This site on a Streptomyces nitroreductase/quinone reductase family protein asks an antibody Fv to satisfy mixed chemistry. Acidic and basic side chains lie among small hydrophobic residues and backbone groups, and any polar group that is buried needs a partner to replace water. All structures and binding effects described here come from computational prediction, not experiment.

Target sequence: MTSSIEEIITRFRANGGEVGGPFAGKHILLLHTVGRRSGQPLVNPLLYLTEGEALVVAGVNGGAEHDPQWVADLVAAGRATVELPDRQVVVRPYVLRGGDEYDRLYVRLLEYWSDLRAYSARAPRTIPIIKLERLAPAGCRVA

Starting design: VH: QVQLTESGPGLVAPSQSLSITCTVSGFSLTKYPIHWVRQPPGKGLEWLVVIYIEGDANYNSALKSRLSISKDNSKSQVFLKMNSLQTDDTAMYYCARGITMDYWGQGTTLTVSS VL: DIELTQSPATLSVTPGDSVSLSCRASQSVGSILHWYQQKSHESPRLLIKYASTLESGIPSRFSGSGSGTDFTLSINSVETEDFGMYFCQQYTDEYATFGGGTKLEIK

Predicted starting complex, target first:
Amino acid sequence: MTSSIEEIITRFRANGGEVGGPFAGKHILLLHTVGRRSGQPLVNPLLYLTEGEALVVAGVNGGAEHDPQWVADLVAAGRATVELPDRQVVVRPYVLRGGDEYDRLYVRLLEYWSDLRAYSARAPRTIPIIKLERLAPAGCRVA
Amino acid sequence: QVQLTESGPGLVAPSQSLSITCTVSGFSLTKYPIHWVRQPPGKGLEWLVVIYIEGDANYNSALKSRLSISKDNSKSQVFLKMNSLQTDDTAMYYCARGITMDYWGQGTTLTVSS
Amino acid sequence: DIELTQSPATLSVTPGDSVSLSCRASQSVGSILHWYQQKSHESPRLLIKYASTLESGIPSRFSGSGSGTDFTLSINSVETEDFGMYFCQQYTDEYATFGGGTKLEIK
Repeated sequence: MTSSIEEIITRFRANGGEVGGPFAGKHILLLHTVGRRSGQPLVNPLLYLTEGEALVVAGVNGGAEHDPQWVADLVAAGRATVELPDRQVVVRPYVLRGGDEYDRLYVRLLEYWSDLRAYSARAPRTIPIIKLERLAPAGCRVA
Repeated sequence: QVQLTESGPGLVAPSQSLSITCTVSGFSLTKYPIHWVRQPPGKGLEWLVVIYIEGDANYNSALKSRLSISKDNSKSQVFLKMNSLQTDDTAMYYCARGITMDYWGQGTTLTVSS
Repeated sequence: DIELTQSPATLSVTPGDSVSLSCRASQSVGSILHWYQQKSHESPRLLIKYASTLESGIPSRFSGSGSGTDFTLSINSVETEDFGMYFCQQYTDEYATFGGGTKLEIK
């Protein structure tokens, strides 16, 4: 039933970002992180929505007791590369765990992905919402 | 069958402009970014520019003031222009597809000479 | 800009030898590093993507390893068609750079 992370990454890269299965028709990004202790590169496929120029993701971890490790790794690094179907961009994280902006984005995420309600109910924590804010590219753009 | 084909002027005088075209087939420019890369005779590869599916672009910063790129999705063509050519712009010019540059054209030679 | 330094500049070998080519990045590129082969008078050809993933149609004697700043392309039992130039490339922030290349030539 559930595809492995490696299968999802392979499909993403082979099919212009489309991974199929339970993610059919959803926007997926690949978040590249480095394990804080292991030093190993990790690739994290995540559902996302856009708000302005920011990419918005959630640390759902299947509703488990703890945040997924990539949240801590991302915060520790202060920046990461996001792989999109046509480009790779550098972002900085802004973690939200409550408040008015959290509540607004949670509603937007829920409208986009209704399964979030069940995961939130299962989790014995507040699911963090992370805004990934685009840094300017190393080169310059010409409009 | 994925194919990219570059076409350009061959020989250009110094101070003039380069205009080259990448014509693609077997895929849509609405689905893949296109890169331009050059290679001076006997030397390595130098990345020039990428144009993305929405038409935005990012340029090699050392060449940015002389480069411009555009495309016509309906004609499956990408257009590269480089101004103020000098003899050290002599190179093979390639277009390449996608985030991994998985397909390359055969290249078109530009010679900048009086 | 992220600089990619390839070593050695030239590697002379006999067919049947196994070899390793090095690519070092000036800052971490994670696993976002690709390897290309260019034979004389030909366009570059993608061999390895994302540090270690073999491109479809590439012989299994080619492999890639590494992450962060240090990467290796390995050829197990070099064949005569493998002689040519090898380039590494990174593209982590909408800006691609290539290494200077390693020439693999017959001894």

Numbering is sequential along each chain. Binder residues carry the prefix VH or VL, and unprefixed residues belong to the target. Initially, CDR-H2 lies against D86 and R87, CDR-L3 contacts the R87–V90 strand and the C-terminal segment, and CDR-L1 and CDR-L2 cover R13, H32, T81 and E83.

## Variant 1

What VH I99P/VL D93N produces is tighter predicted binding. In CDR-H3, VH P99 gives up the isoleucine's packing on R87 and Q88 and only grazes P85 and D86. In CDR-L3, VL N93 keeps the hydrogen bond to the V90 backbone, trades that to A138 for one to A136, packs on P137 and pairs backbone to backbone with Q88. A neutral amide, which can donate as well as accept, may suit these backbone groups better than a carboxylate. Both mutations enter the working design.

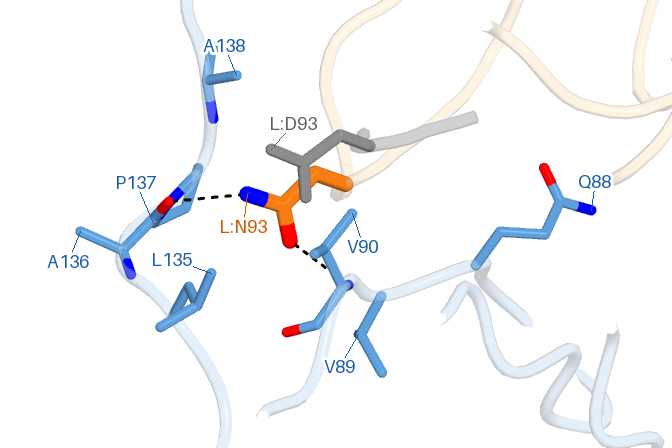
VL D93N near Q88, V90, A136 and P137, with the old side chain gray, the new one orange and target residues blue. These views use one predicted model apiece and draw its polar contacts as dashes; the text goes by what most predictions agree on, which may be fewer bonds.

## Variant 2

When VH D56R/VL Y91K is modeled, the complex is greatly destabilized, and no reliable pose emerges. VH D56 had formed a salt bridge with R87, and VL Y91 lay at the edge of D86–Q88. Positive charges so near R87 are plausibly repelled. The pair is discarded.

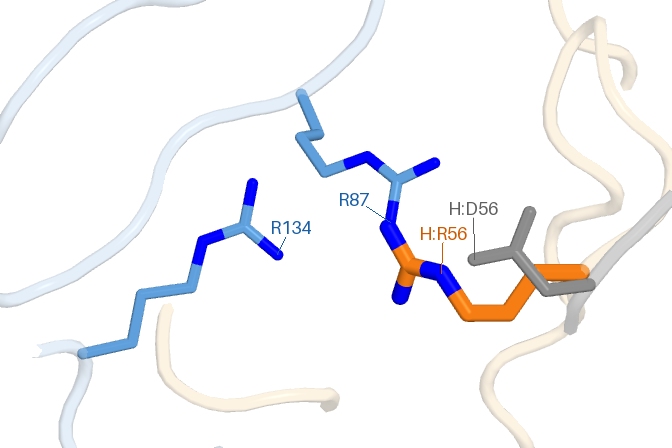
VH D56R near R87 and R134, laid onto the earlier design's pose.

## Variant 3

Relative to the working design, VH Y52M/VL Y50L makes the predicted interaction much weaker. VH Y52 had rested on D86 and R87, while VL Y50 packed on R13 and hydrogen-bonded to E83. Flat rings can stack against arginine, which may matter at either position, but the variant cannot be placed with confidence. Neither mutation is kept.

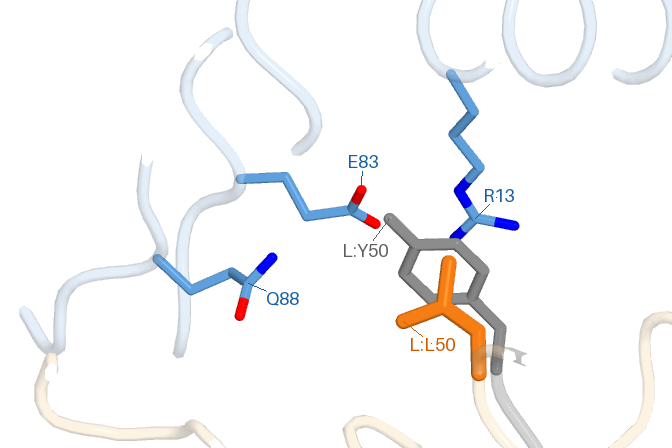
VL Y50L near R13, E83 and Q88, laid onto the earlier design's pose.

## Variant 4

VH Y52F/VL I32V produces essentially unaltered predicted binding. VH F52 packs on D86 and R87 as the tyrosine did, suggesting that the hydroxyl is dispensable. The shorter VL V32 exchanges contact with H32 and Q88 for T81. The working design is unchanged.

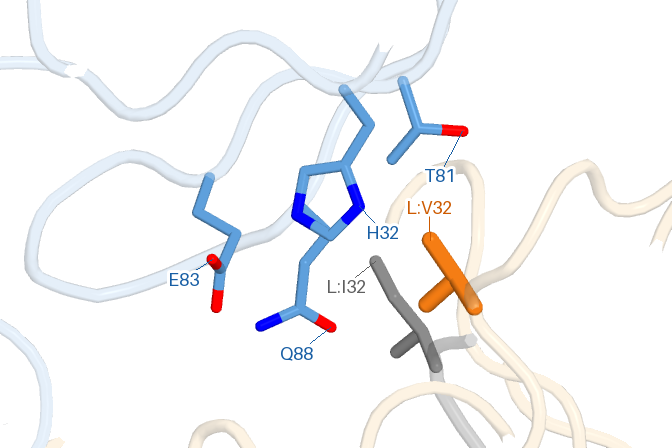
VL I32V beside H32, T81, E83 and Q88.

## Variant 5

When VH Y52F/VL I32F is modeled, the complex is stabilized. VL F32 retains H32 and Q88 and extends over T81 and E83. VL Y50 loses E83, while VL Y91 gains a hydrogen bond to the D86 backbone. Only VL position 32 differs from variant 4, so the advantage points to the phenylalanine, probably through its broader coverage of the strand surface. Both mutations are carried forward.

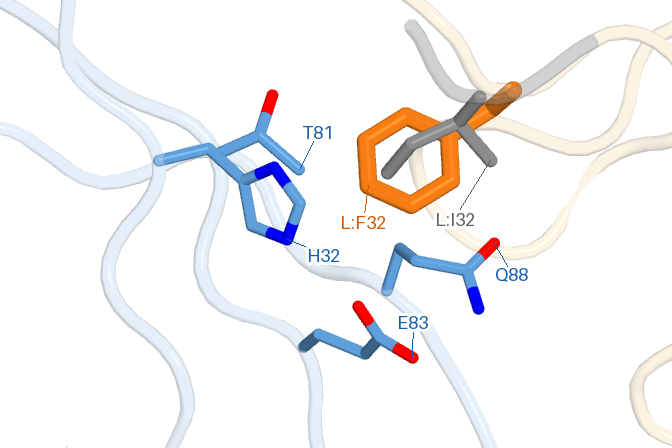
VL I32F beside H32, T81, E83 and Q88.

## Variant 6

Relative to the working design, VH P33A/VL G30L/VL S31D makes the predicted interaction stronger. Two CDR-L1 positions that lacked stable contacts now engage the target: VL L30 packs on H32 and T81, and VL D31 forms a salt bridge with R13. VH A33 largely relinquishes the proline's contact with D86. The added packing and charge pairing offer a likely explanation, although no mutation is tested alone. All three are adopted.

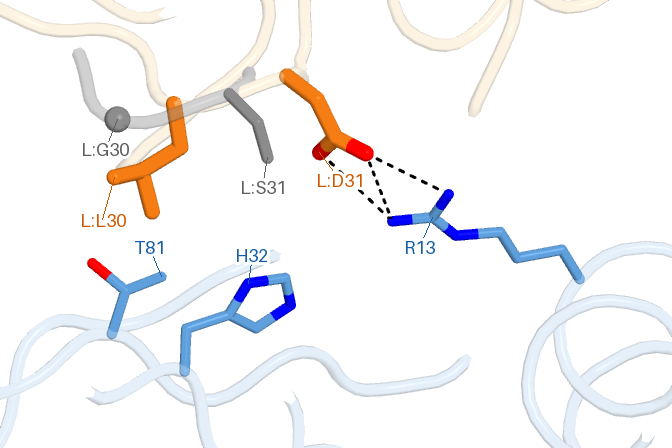
VL G30L and VL S31D with R13, H32 and T81.

## Variant 7

What VH A57Y/VL T92Y produces is tighter computed binding. VH Y57 packs on V142 and pairs with its backbone, where alanine made no lasting contact, and neighboring VH D56 gains a salt bridge with R141. VL T92 only brushed Q88, whereas VL Y92 packs on T81 and V90 and hydrogen-bonds to T81. Each ring appears to reach surface that a small side chain left uncovered. Both join the working design.

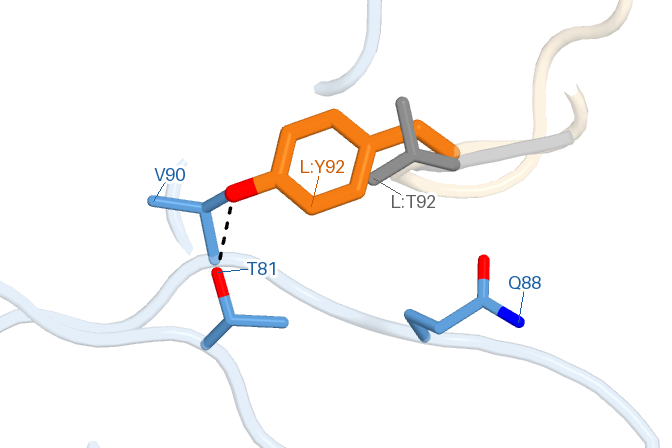
VL T92Y with T81, Q88 and V90.

## Variant 8

When VH A33P/VL Y92L is modeled, the complex is destabilized. VH P33 again packs on D86. VL L92 still meets T81 but loses the hydrogen bond and the V90 contact, and VL Y91 no longer bonds to the D86 backbone. Leucine lacks tyrosine's reach and hydroxyl, though the proline may share responsibility. Both are set aside.

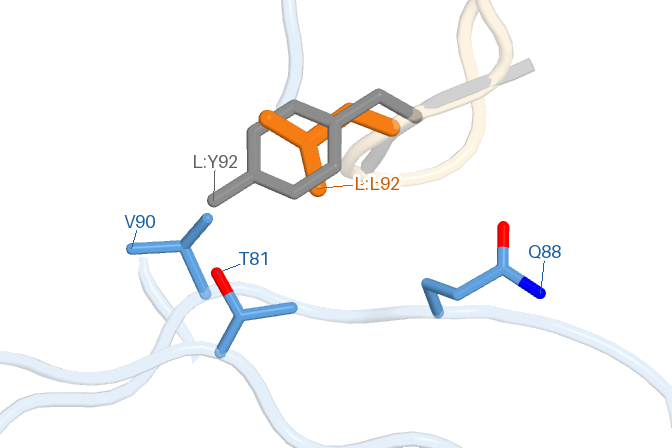
VL Y92L with T81, Q88 and V90.

## Variant 9

Relative to the working design, VH D56K/VH P99L makes the predicted interaction far weaker. VH K56 forfeits the salt bridges with R87 and R141. VH L99 packs on P85–R87 more than proline did, but the pose shifts, bringing VH E54 near both R87 and the like-charged D86 and breaking the backbone pairing of VH Y57 with V142. As in variant 2, a cation at VH position 56 seems ill suited to the nearby arginines. The variant is dropped.

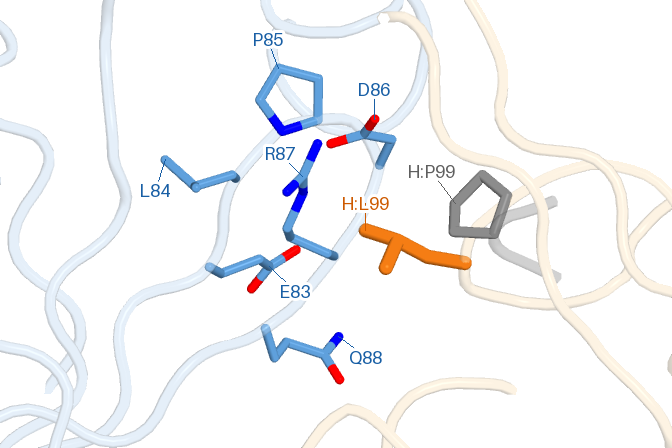
VH P99L beside P85, D86 and R87.

## Variant 10

VL F32I/VL N93D produces much weaker predicted binding. Both mutations restore starting residues. VL I32 contacts T81 and Q88 but leaves H32 and E83, and VL D93 bonds to the A138 backbone instead of Q88 and V90. CDR-H2 also loses its salt bridge with R141 and its backbone pairing with V142, suggesting that these VL residues help position the whole Fv. The reversions are not retained.

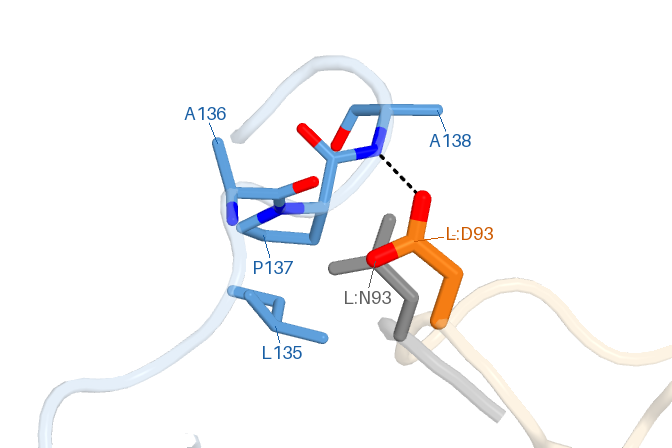
VL N93D near L135–A138, with the old binder laid onto the new pose.

## Variant 11

When VH Y57H/VL Y92L/VL E94K is modeled, the complex is strongly destabilized. VL E94 had formed salt bridges with R87, R134 and R141 and paired with the Q88 backbone, whereas VL K94 merely skims P137. VH H57 releases V142, and VL L92 leaves T81 and V90. Reversing a charge amid arginines is probably costly, but all three positions lose contacts. None of the mutations is kept.

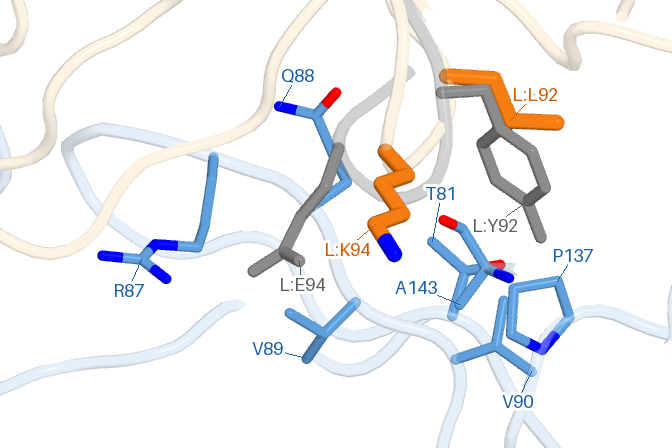
VL E94K and VL Y92L with T81, R87, Q88, V90 and P137.

## Variant 12

Relative to the working design, VL F32H/VL Y50N makes the modeled interaction much weaker. VL H32 hydrogen-bonds to T81 but abandons the target's H32 and E83, and VL N50 no longer packs on R13. VL L30 and VL D31 lose their partners too. Smaller, more polar side chains apparently fail to hold this patch together, and the working design stands.

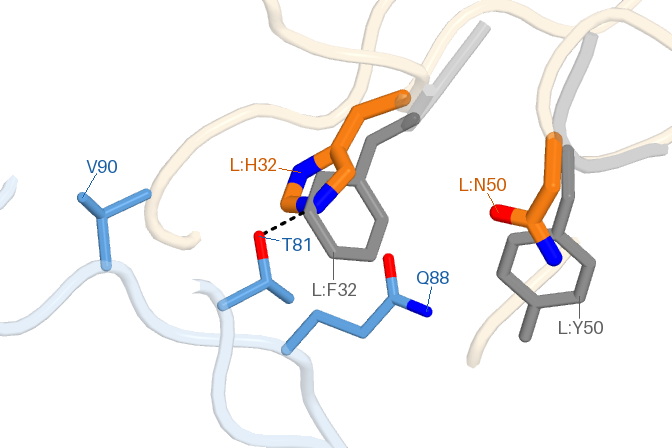
VL F32H and VL Y50N near T81, Q88 and V90, with the old binder laid onto the new pose.

## Variant 13

What VH F52Y/VL F32W produces is far weaker predicted binding. VH Y52 still packs on D86 and R87, and VL W32 keeps the phenylalanine's partners and adds T81, so the direct contacts do not explain the result. Elsewhere, VL L30 loses H32 and VH Y59 loses its backbone pairing with C140. Since tyrosine and phenylalanine looked interchangeable in variant 4, the bulky indole is the likelier cause. The pair is discarded.

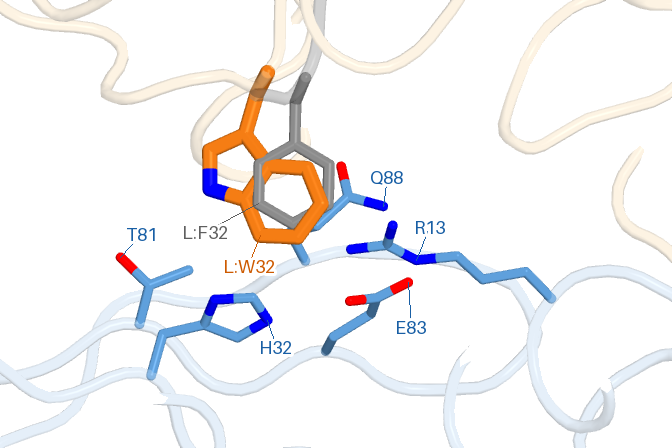
VL F32W with R13, H32, T81, E83 and Q88.

## Variant 14

When VL Y91R/VL N93R/VL E94R is modeled, the complex is severely destabilized and has no dependable pose. The replaced residues had hydrogen-bonded to the backbone of D86, Q88 and V90 and supplied the carboxylate for R87, R134 and R141. Repulsion between the new arginines and the target's is a reasonable inference, and crowding may add to it. The variant is dropped.

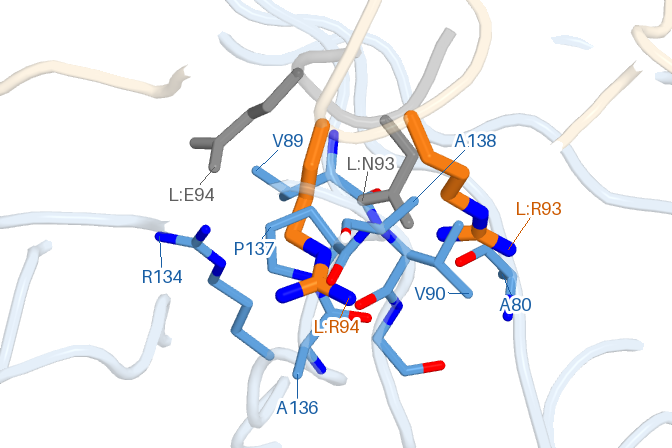
VL E94R and VL N93R near V90, R134 and P137, laid onto the earlier design's pose.

## Variant 15

Relative to the working design, VL E94D/VL Y95F makes the predicted interaction weaker. VL F95 packs on A138 and G139 just as tyrosine did. VL D94 keeps the salt bridge with R134 but loses R87, R141 and the Q88 backbone pairing. Aspartate is one methylene shorter than glutamate, so reach seems to matter alongside charge. Neither mutation is adopted.

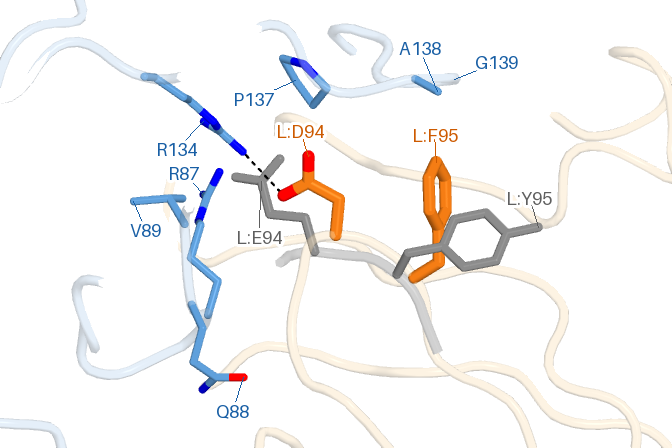
VL E94D and VL Y95F with R87, R134, A138 and G139.

## Variant 16

VH Y57H/VL Y91T produces weaker computed binding. VH H57 loses V142, as in variant 11, and adjacent VH N58 loses its hydrogen bonds to the C140 and R141 backbone. VL T91 bonds to Q88 in place of the tyrosine's contacts with D86 and R87. Either smaller side chain could account for the decline, and both are set aside.

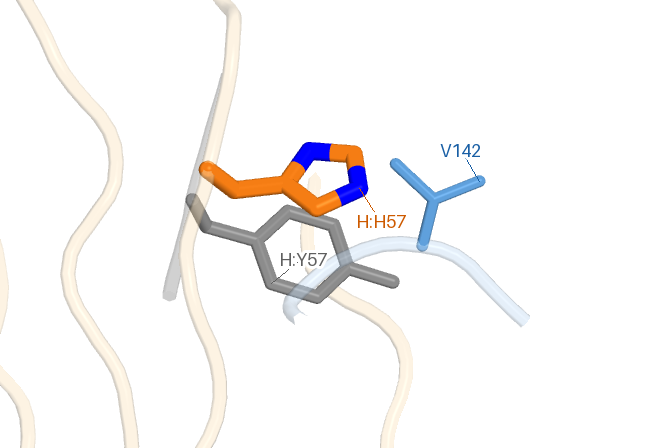
VH Y57H beside V142.

## What the target asks of a binder

The best design overall is variant 7, with a confidently modeled interface and far stronger predicted binding than the start. It carries VH P33A/Y52F/A57Y/I99P and VL G30L/S31D/I32F/T92Y/D93N.

Final design: VH: QVQLTESGPGLVAPSQSLSITCTVSGFSLTKYAIHWVRQPPGKGLEWLVVIFIEGDYNYNSALKSRLSISKDNSKSQVFLKMNSLQTDDTAMYYCARGPTMDYWGQGTTLTVSS VL: DIELTQSPATLSVTPGDSVSLSCRASQSVLDFLHWYQQKSHESPRLLIKYASTLESGIPSRFSGSGSGTDFTLSINSVETEDFGMYFCQQYYNEYATFGGGTKLEIK

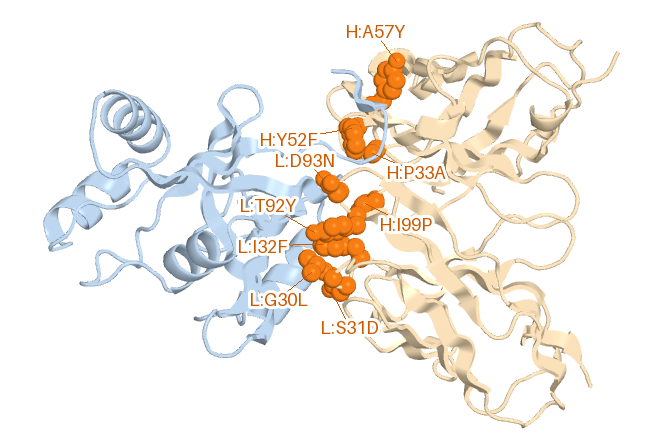
The whole final complex, with the target pale blue, the binder pale orange and side chains that differ from the start as orange spheres.

The predictions favor acidic side chains facing the target's arginines: glutamate at VL 94 for R87, R134 and R141, aspartate at VH 56 for R87 and R141, and aspartate at VL 31 for R13. They also favor backbone hydrogen bonding, by VL N93 along Q88–V90 and by VH residues 57–59 along C140–V142. Around these polar contacts, the preferred packing comes from phenylalanine at VL 32 and leucine at VL 30 over the H32 patch, tyrosines at VL 50, 91 and 92 and VH 57, and a six-membered aromatic ring at VH 52.

The predictions argue against positive charge at VH 56 or at VL 91, 93 and 94, a shortened acid at VL 94, smaller replacements for the interface aromatics, and tryptophan at VL 32. Because mutations are tested in combination, these single-position preferences remain inferences.